# Fitting a helical minibinder to the C-terminal domain of TonB

The C-terminal domain of a Flavobacterium TonB protein poses a problem of mixed chemistry. Its strands expose hydrophobic side chains among small hydroxyl groups and positive charges, while nearby helices and loops mix isoleucines with acidic and basic residues. A binder has to cover the nonpolar surface without stranding the polar groups around it.

Target sequence: MKKVLILILISLTQTIFSQKITRITDIHKDKNGKVILQDENAIYIPIDIEIKPEFLGGRVKFNHFLDDNYKKSNKRPTHQGKLFATFIIEKDGSLSDIKVLRGIGFGSEEELIRVLKLSPRWKAGKQNNKEIRTLYSLVFPIQI

Starting binder, 64 residues in three helices: PSAEEKEAEFQLAARTLKSLVLDDGPGVDEVRKVLEESGSIKDLTPEQKQEMEELFEYYKKLQQ

This is the structural model for those sequences.
């Protein structure tokens, strides 16, 4: 009883805050609260859409794909860090516009880009039964 | 940069912040630093800078 009520309250609070932010992020909704698809080039984020983009087998398989293909530097490791990157998942599931926002040097940025370019096609995100372009944001922890 | 370019920069930064924070991700202060260091919010108008600060504050409270 108490645990179910707490989960309901958390969900309602997150919904209210998300609605306040929608205006700032330029998401358009009809009178029923359903997202209106903009033009063909519009880019959405997964939290705002009905069907999120997905690597085949989900996040676990995506993490395995990254770990299996990412070649660590042979240079002496001096610290661990996080790579921050974004990329677009296109309507056909291909990846484009791969950007590393923060790297940790020693070739780590270039290696992450190389690995992401090896990605098989994803399942594209969908809204109103149509494939759409989505922005995927990646935090990739590594040790150099 | 044109007004259209500044708006695109702002929207990309706002979407990146929302995506990273709400997908069980890093704290807002870390994301702010990433956006600042990457140059993703360098050319905003004063009004857009204020809106970014409101977003940082909003998501920081949401994570508490």
């Amino acid at each position: 009883m108490k645990k179910v009520l707490i989960l309901i309250l958390i969900s309602l609070t997150q919904t209210i805050f998300s609605q306040k932010i929608t205006r700032i992020t330029d998401i358009h909704k009809d009178k029923n609260g359903k997202v209106i698809l903009q033009d063909e080039n519009a880019i959405y984020i997964p939290i705002d859409i009905e069907i999120k983009p997905e690597f085949l087998g989900g996040r676990v398989k995506f993490n395995h794909f990254l770990d299996d293909n990412y070649k660590k530097s042979n240079k002496r490791p001096t610290h661990q860090g996080k790579l921050f990157a974004t990329f677009i998942i296109e309507k056909d599931g291909s990846l484009s516009d791969i950007k590393v926002l923060r790297g940790i040097g020693f070739g780590s940025e270039e290696e992450l880009i190389r690995v992401l370019k090896l990605s098989p096609r994803w399942k594209a995100g969908k809204q109103n039964n149509k494939e759409i372009r989505t922005l995927y944001s990646l935090v990739f922890p590594i040790q150099i | 940069p044109s007004a259209e370019e500044k708006e695109a920069e702002f929207q990309l930064a706002a979407r990146t912040l929302k995506s990273l924070v709400l997908d069980d991700g890093p704290g807002v202060d870390e994301v702010r630093k990433v956006l600042e260091e990457s140059g993703s919010i360098k050319d905003l108008t004063p009004e857009q800078k204020q809106e970014m600060e409101e977003l940082f504050e909003y998501y920081k409270k949401l994570q508490q």

The structures and all effects on binding described here are computed predictions, not laboratory measurements. Each step makes one or more substitutions in the parent sequence, meaning the best design so far, and is judged against it.

## 1. S38->H

S38->H is predicted to be severely harmful. The serine, on binder helix 2, rests against target L101, whereas the histidine variant cannot be placed reliably on the target. That modest original contact does not explain so large an effect. The starting design remains the parent sequence.

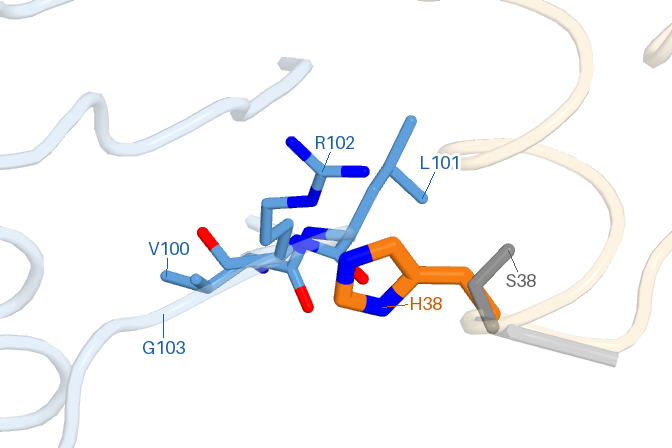
S38->H beside target V100, L101, R102 and G103, with the old side chain gray, the new one orange and target residues blue. Throughout, dashed lines are the polar contacts of just the one model drawn; the text goes by what most predictions agree on, which may be fewer bonds.

## 2. A14->Q

The substitution A14->Q is predicted to be harmful. The alanine, on helix 1, only grazes target T25. Glutamine finds no lasting partner, and binder F10 loses its contact with target I24, which suggests that the longer side chain disturbs the seating of the helix. Alanine stays.

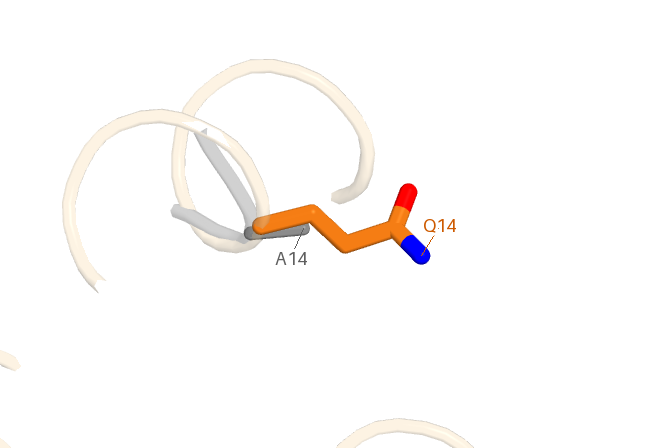
Close-up of A14->Q in the binder.

## 3. L20->F

L20->F is predicted to be helpful. Leucine at this helix 1 position lies against target S137, but phenylalanine also reaches target F84, T86, L101 and V139. The broad ring probably covers this largely nonpolar face of the strands more completely. Elsewhere, binder K18 gains contacts with target T25 and a salt bridge to target D26, while binder R15 leaves target I45. This variant becomes the parent sequence.

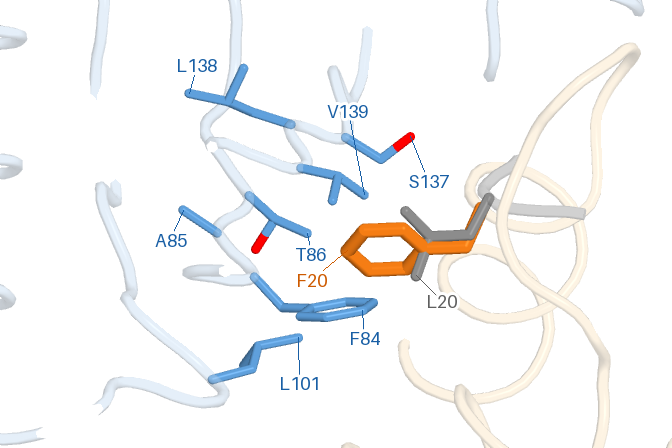
L20->F among target F84, T86, L101, S137 and V139.

## 4. F10->I/E30->D

Together, F10->I/E30->D are predicted to be very harmful. In the parent sequence, F10 touches target I24, while E30 on helix 2 forms salt bridges with target K82 and R102 and lies against target F84. The variant has no dependable binding geometry and is dropped. Aspartate may be too short to span both charges, but either substitution could be responsible.

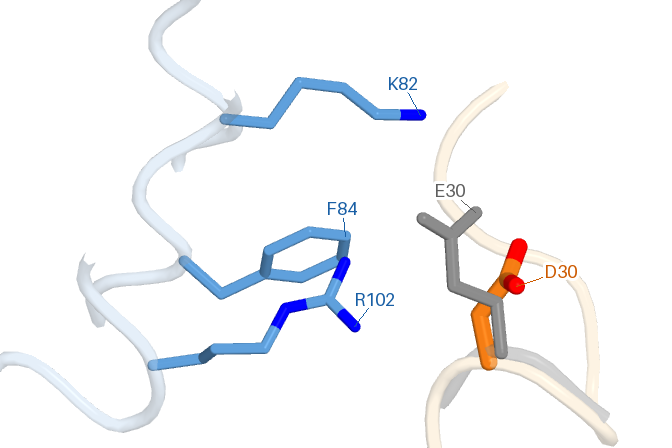
E30->D with target K82, F84 and R102.

## 5. E54->D

E54->D is predicted to be harmless, with no clear gain. On helix 3, the shorter acid keeps the salt bridge to target K20 but gives up contact with target F17, so that contact appears dispensable. The parent sequence is unchanged.

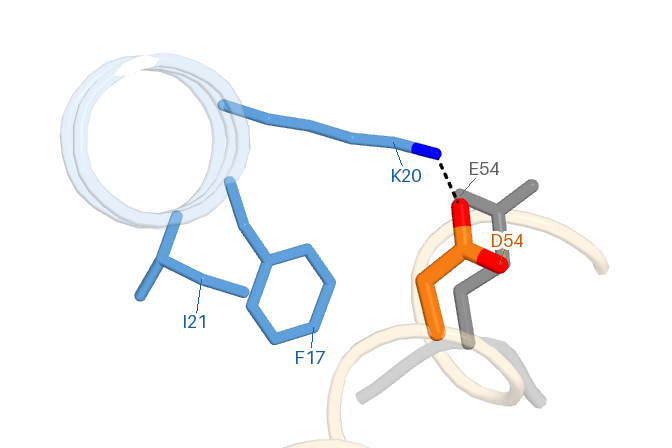
E54->D near target F17, K20 and I21.

## 6. K18->Y/E30->Q

The prediction for K18->Y/E30->Q is strongly harmful. Binder K18 normally pairs with target D26 and D48, hydrogen-bonds to the backbone of target T25 and touches target I45. The substitutions remove its charge and that of binder E30, and no credible complex emerges. Lost salt bridges are a plausible cause, though the two effects cannot be separated. Neither change is kept.

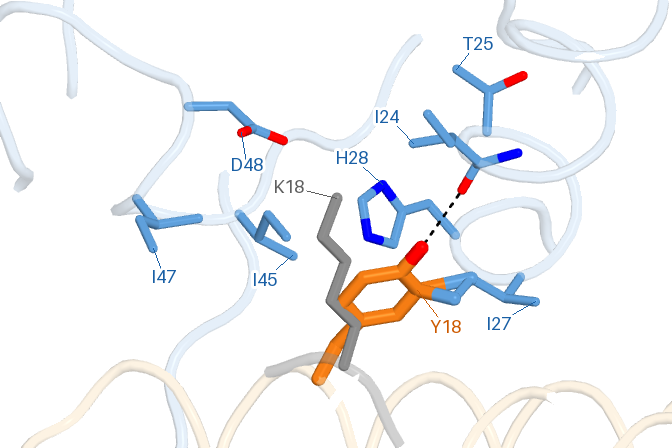
K18->Y with target T25, I45, I47 and D48.

## 7. E30->Y/L55->Y

E30->Y/L55->Y is predicted to be severely harmful and is discarded. Tyrosine cannot reproduce the salt bridges to target K82 and R102. On helix 3, another tyrosine replaces the leucine that meets target I21 and I24 in the starting complex. With no reliable placement of the variant, lost charge and added bulk both remain possible explanations.

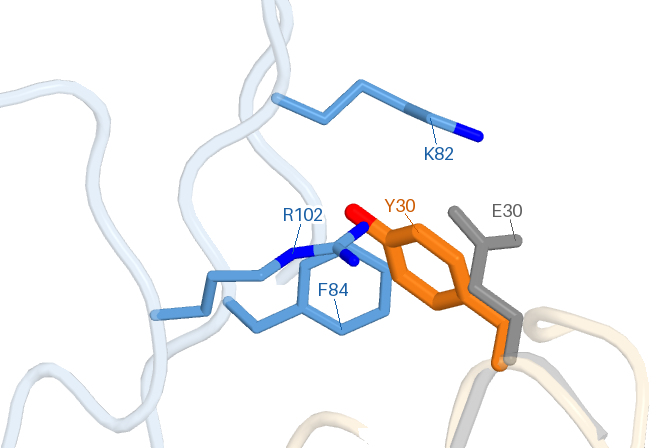
E30->Y beside target K82, F84 and R102.

## 8. V34->F

On helix 2, V34->F is predicted to be harmful. Valine sits against target F84, L101 and R102. Phenylalanine keeps L101 but trades the others for target T86, K99 and V100. Binder K18 and S19 also lose backbone hydrogen bonds involving target T25 and S137, respectively. The ring seems to shift the binder to make room for itself, and valine is retained.

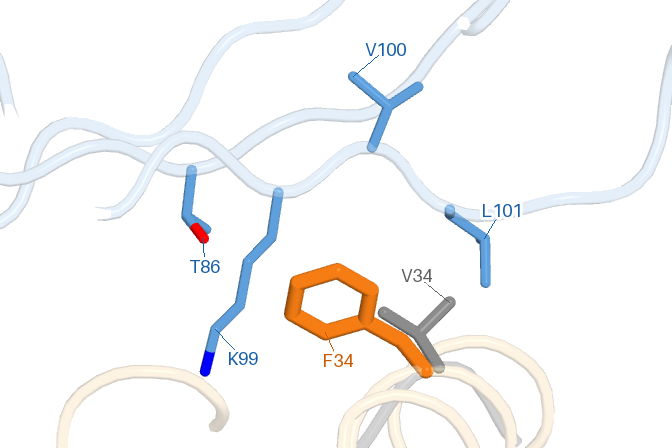
V34->F with target T86, K99, V100 and L101.

## 9. T16->M

T16->M is predicted to be neutral. The threonine on helix 1 only brushes target T86, L101 and L135, and methionine settles against them. However, binder K18 loses its contacts with target T25 and D26, so gains and losses may cancel. The parent sequence keeps threonine.

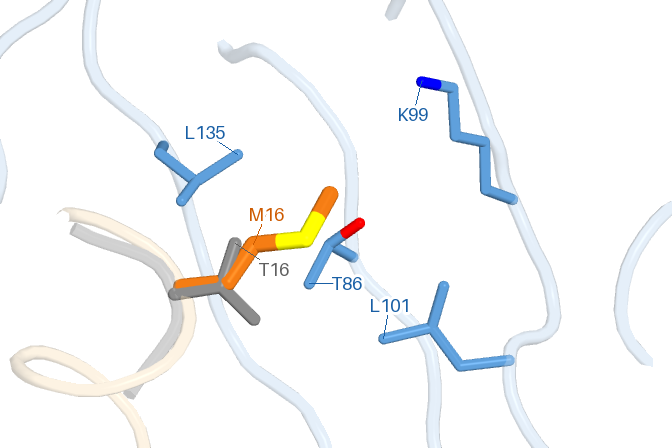
T16->M near target T86, K99, L101 and L135.

## 10. S38->Y

The modelled effect of S38->Y is harmless, though it brings no advantage and is not adopted. Tyrosine preserves serine's contact with target L101 and extends to target K99 and V100. Since this large ring is tolerated, size alone is unlikely to explain the histidine result in step 1.

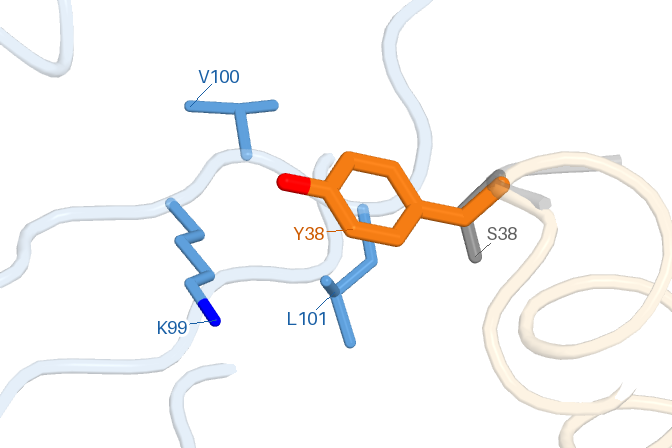
S38->Y alongside target K99, V100 and L101.

## 11. Y58->R/Y59->H

As a pair, Y58->R/Y59->H are predicted to be harmful. These helix 3 tyrosines lie against target I21 and T25, respectively, and neither replacement holds a persistent contact. Binder F10 and L12 also part from target I24 and L135. The more polar pair probably supports this packing less well, and both tyrosines stay.

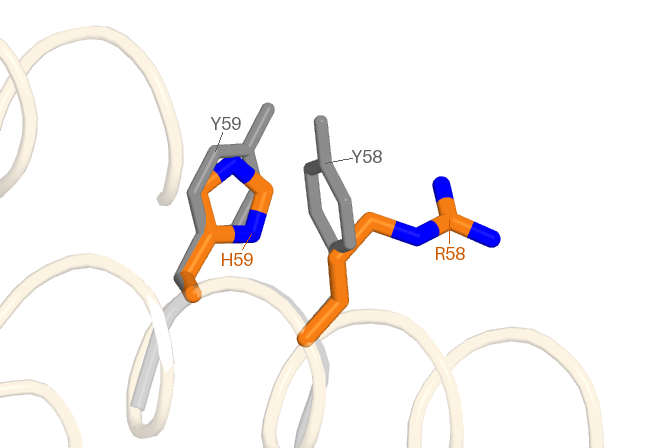
Close-up of Y58->R/Y59->H in the binder.

## 12. F20->I/E30->D

F20->I/E30->D is predicted to be highly harmful. It removes the ring that covers the target strands and shortens the acid that reaches target K82 and R102, leaving the binder without a well-defined position. E30->D also occurs in step 4, which casts suspicion on it without isolating it. The parent sequence stands.

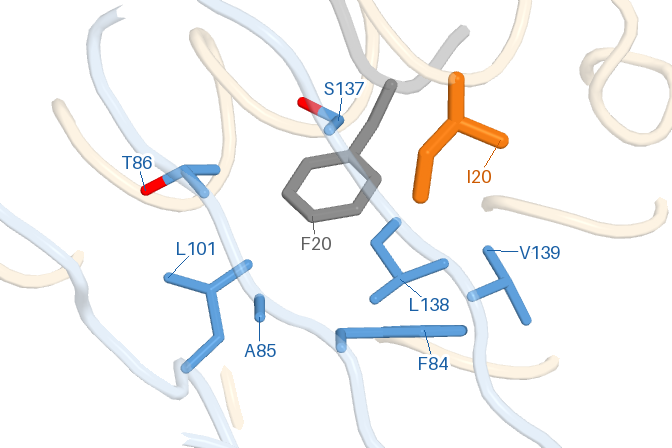
F20->I among target F84, T86, L101, S137 and V139.

## 13. V34->W/E54->S

Combining V34->W/E54->S is predicted to be severely harmful. Tryptophan replaces the compact valine beside target F84, L101 and R102, while serine removes the charge that pairs with target K20. No trustworthy complex results, and the pair is dropped. Crowding at binder position 34 would agree with step 8, but the lost salt bridge may contribute.

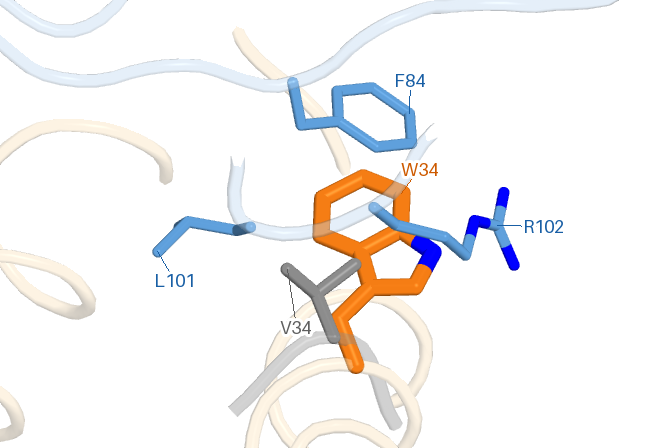
V34->W beside target F84, L101 and R102.

## 14. S19->L/E30->M

S19->L/E30->M is predicted to be very harmful. Binder S19 hydrogen-bonds to target S137, including through the backbone. Leucine replaces these bonds with packing against target I45, P46, L135, Y136 and S137. Methionine, meanwhile, only skims target R102 and forms no salt bridges. Wider packing apparently fails to repay the combined polar losses, and neither substitution is kept.

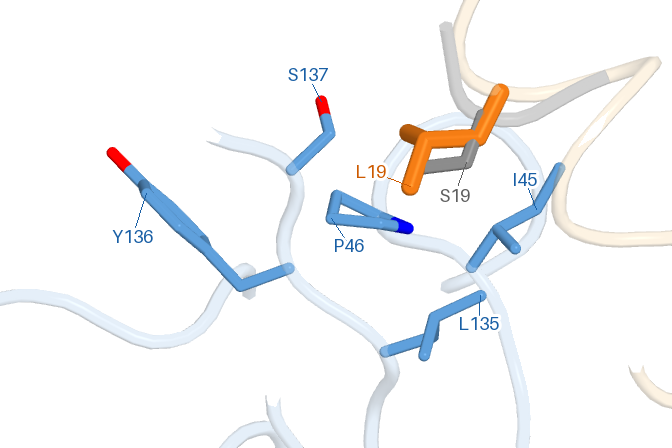
S19->L with target I45, P46, L135, Y136 and S137.

## 15. F20->W/S38->V

A strongly harmful effect is predicted for F20->W/S38->V, and the variant is set aside. Its position on the target is uncertain. Tryptophan may overfill the space around target F84 and S137, or branched valine may suit helix 2 and its contact with target L101 poorly. This step cannot distinguish the two.

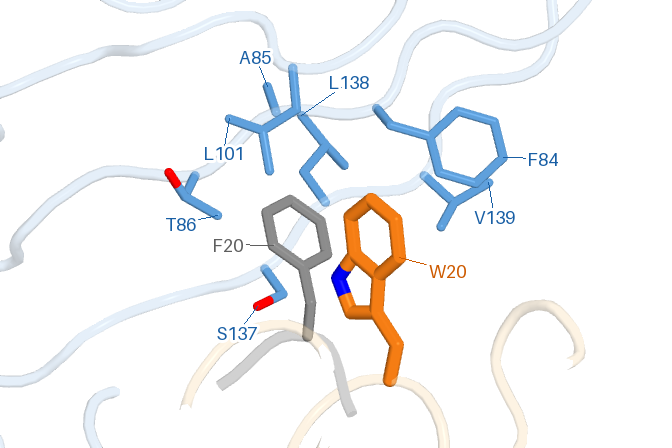
F20->W among target F84, T86, L101, S137 and V139.

## 16. T16->F

T16->F is predicted to be severely harmful. The ring presses on target T86 and L101, which threonine scarcely reaches, but binder L12 loses target L135 and binder K18 loses its polar links to target T25 and D26. Because flexible methionine is tolerated here, the rigid shape of the ring is the likelier problem. Threonine stays.

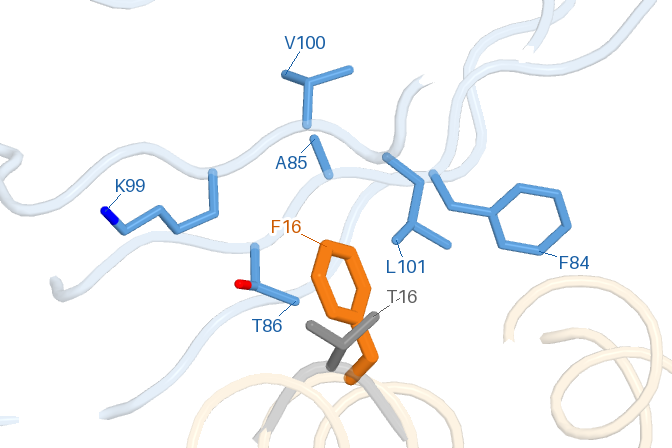
T16->F near target F84, T86, K99 and L101.

## 17. L17->F/E51->K

Overall, L17->F/E51->K is predicted to be neutral. Binder position 17 has no stable target contact with either side chain. On helix 3, reversing the charge at position 51 exchanges a salt bridge to target K20 for contact with target I24. Binder Q11 and R15 engage target D26 as binder K18 releases it, perhaps balancing the losses. The parent sequence does not change.

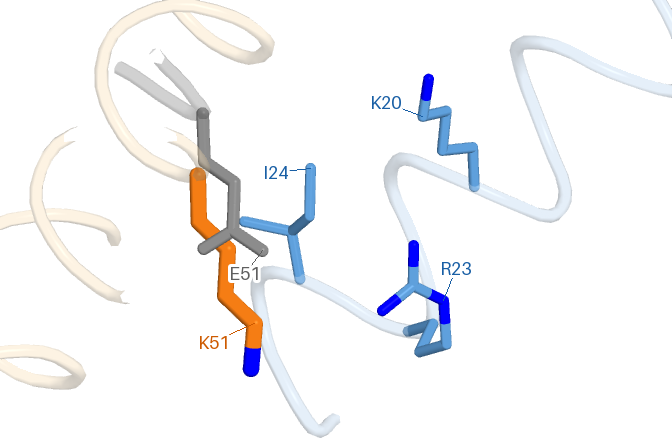
E51->K with target K20, R23 and I24.

## 18. L12->W/Y58->M

L12->W/Y58->M is predicted to be helpful. On helix 1, leucine touches target L135, whereas tryptophan lies against target T86 and L101, on the patch shared with binder F20. Methionine preserves tyrosine's contact with target I21. Binder E7 gains a salt bridge to target R23 and binder R15 meets target I43 and I45, although binder K18 loses its bridge to target D26. Better coverage of the strands is a plausible reason for the gain, but neither substitution is tested alone. Both are carried forward.

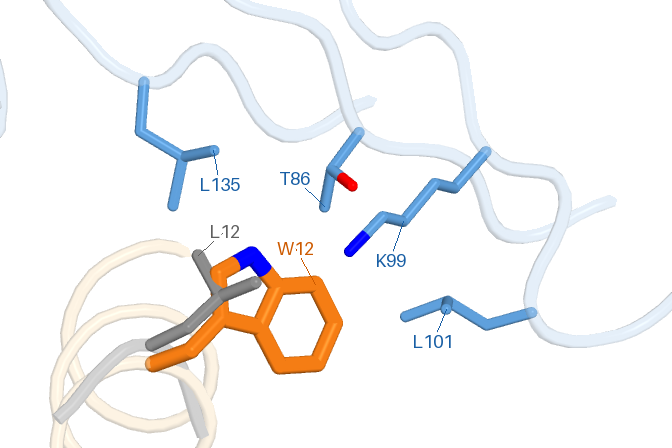
L12->W beside target T86, K99, L101 and L135.

## What the target asks of a binder

The best design carries L12->W/L20->F/Y58->M and is predicted to be far better than the starting binder.

Final sequence: PSAEEKEAEFQWAARTLKSFVLDDGPGVDEVRKVLEESGSIKDLTPEQKQEMEELFEMYKKLQQ

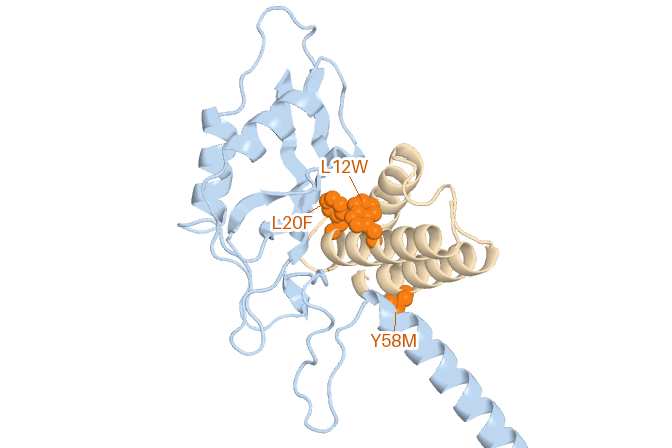
The final complex, with the target pale blue, the binder pale orange and side chains that differ from the start as orange spheres.

The predictions favor aromatic coverage of the target strands from binder helix 1. Phenylalanine at position 20 has the clearest support, spanning target F84, T86, L101, S137 and V139. Tryptophan at binder position 12 is favored in combination with methionine at 58, which maintains nonpolar contact with target I21.

Around this patch, the favored designs keep their polar partners: binder S19 for target S137, binder K18 for target D48, binder E37 for target R102, and binder E30 for target K82 and R102. Every variant that replaces E30 is predicted to be much worse, although each also carries a second substitution.

The predictions also favor compact residues at binder positions 14 and 34, namely alanine and valine. They argue against phenylalanine at 16 or 34, histidine at 38, and the arginine and histidine pair at 58 and 59. Extra contact alone is not enough: a larger side chain appears useful only where it covers the strands while leaving the rest of the binder well seated.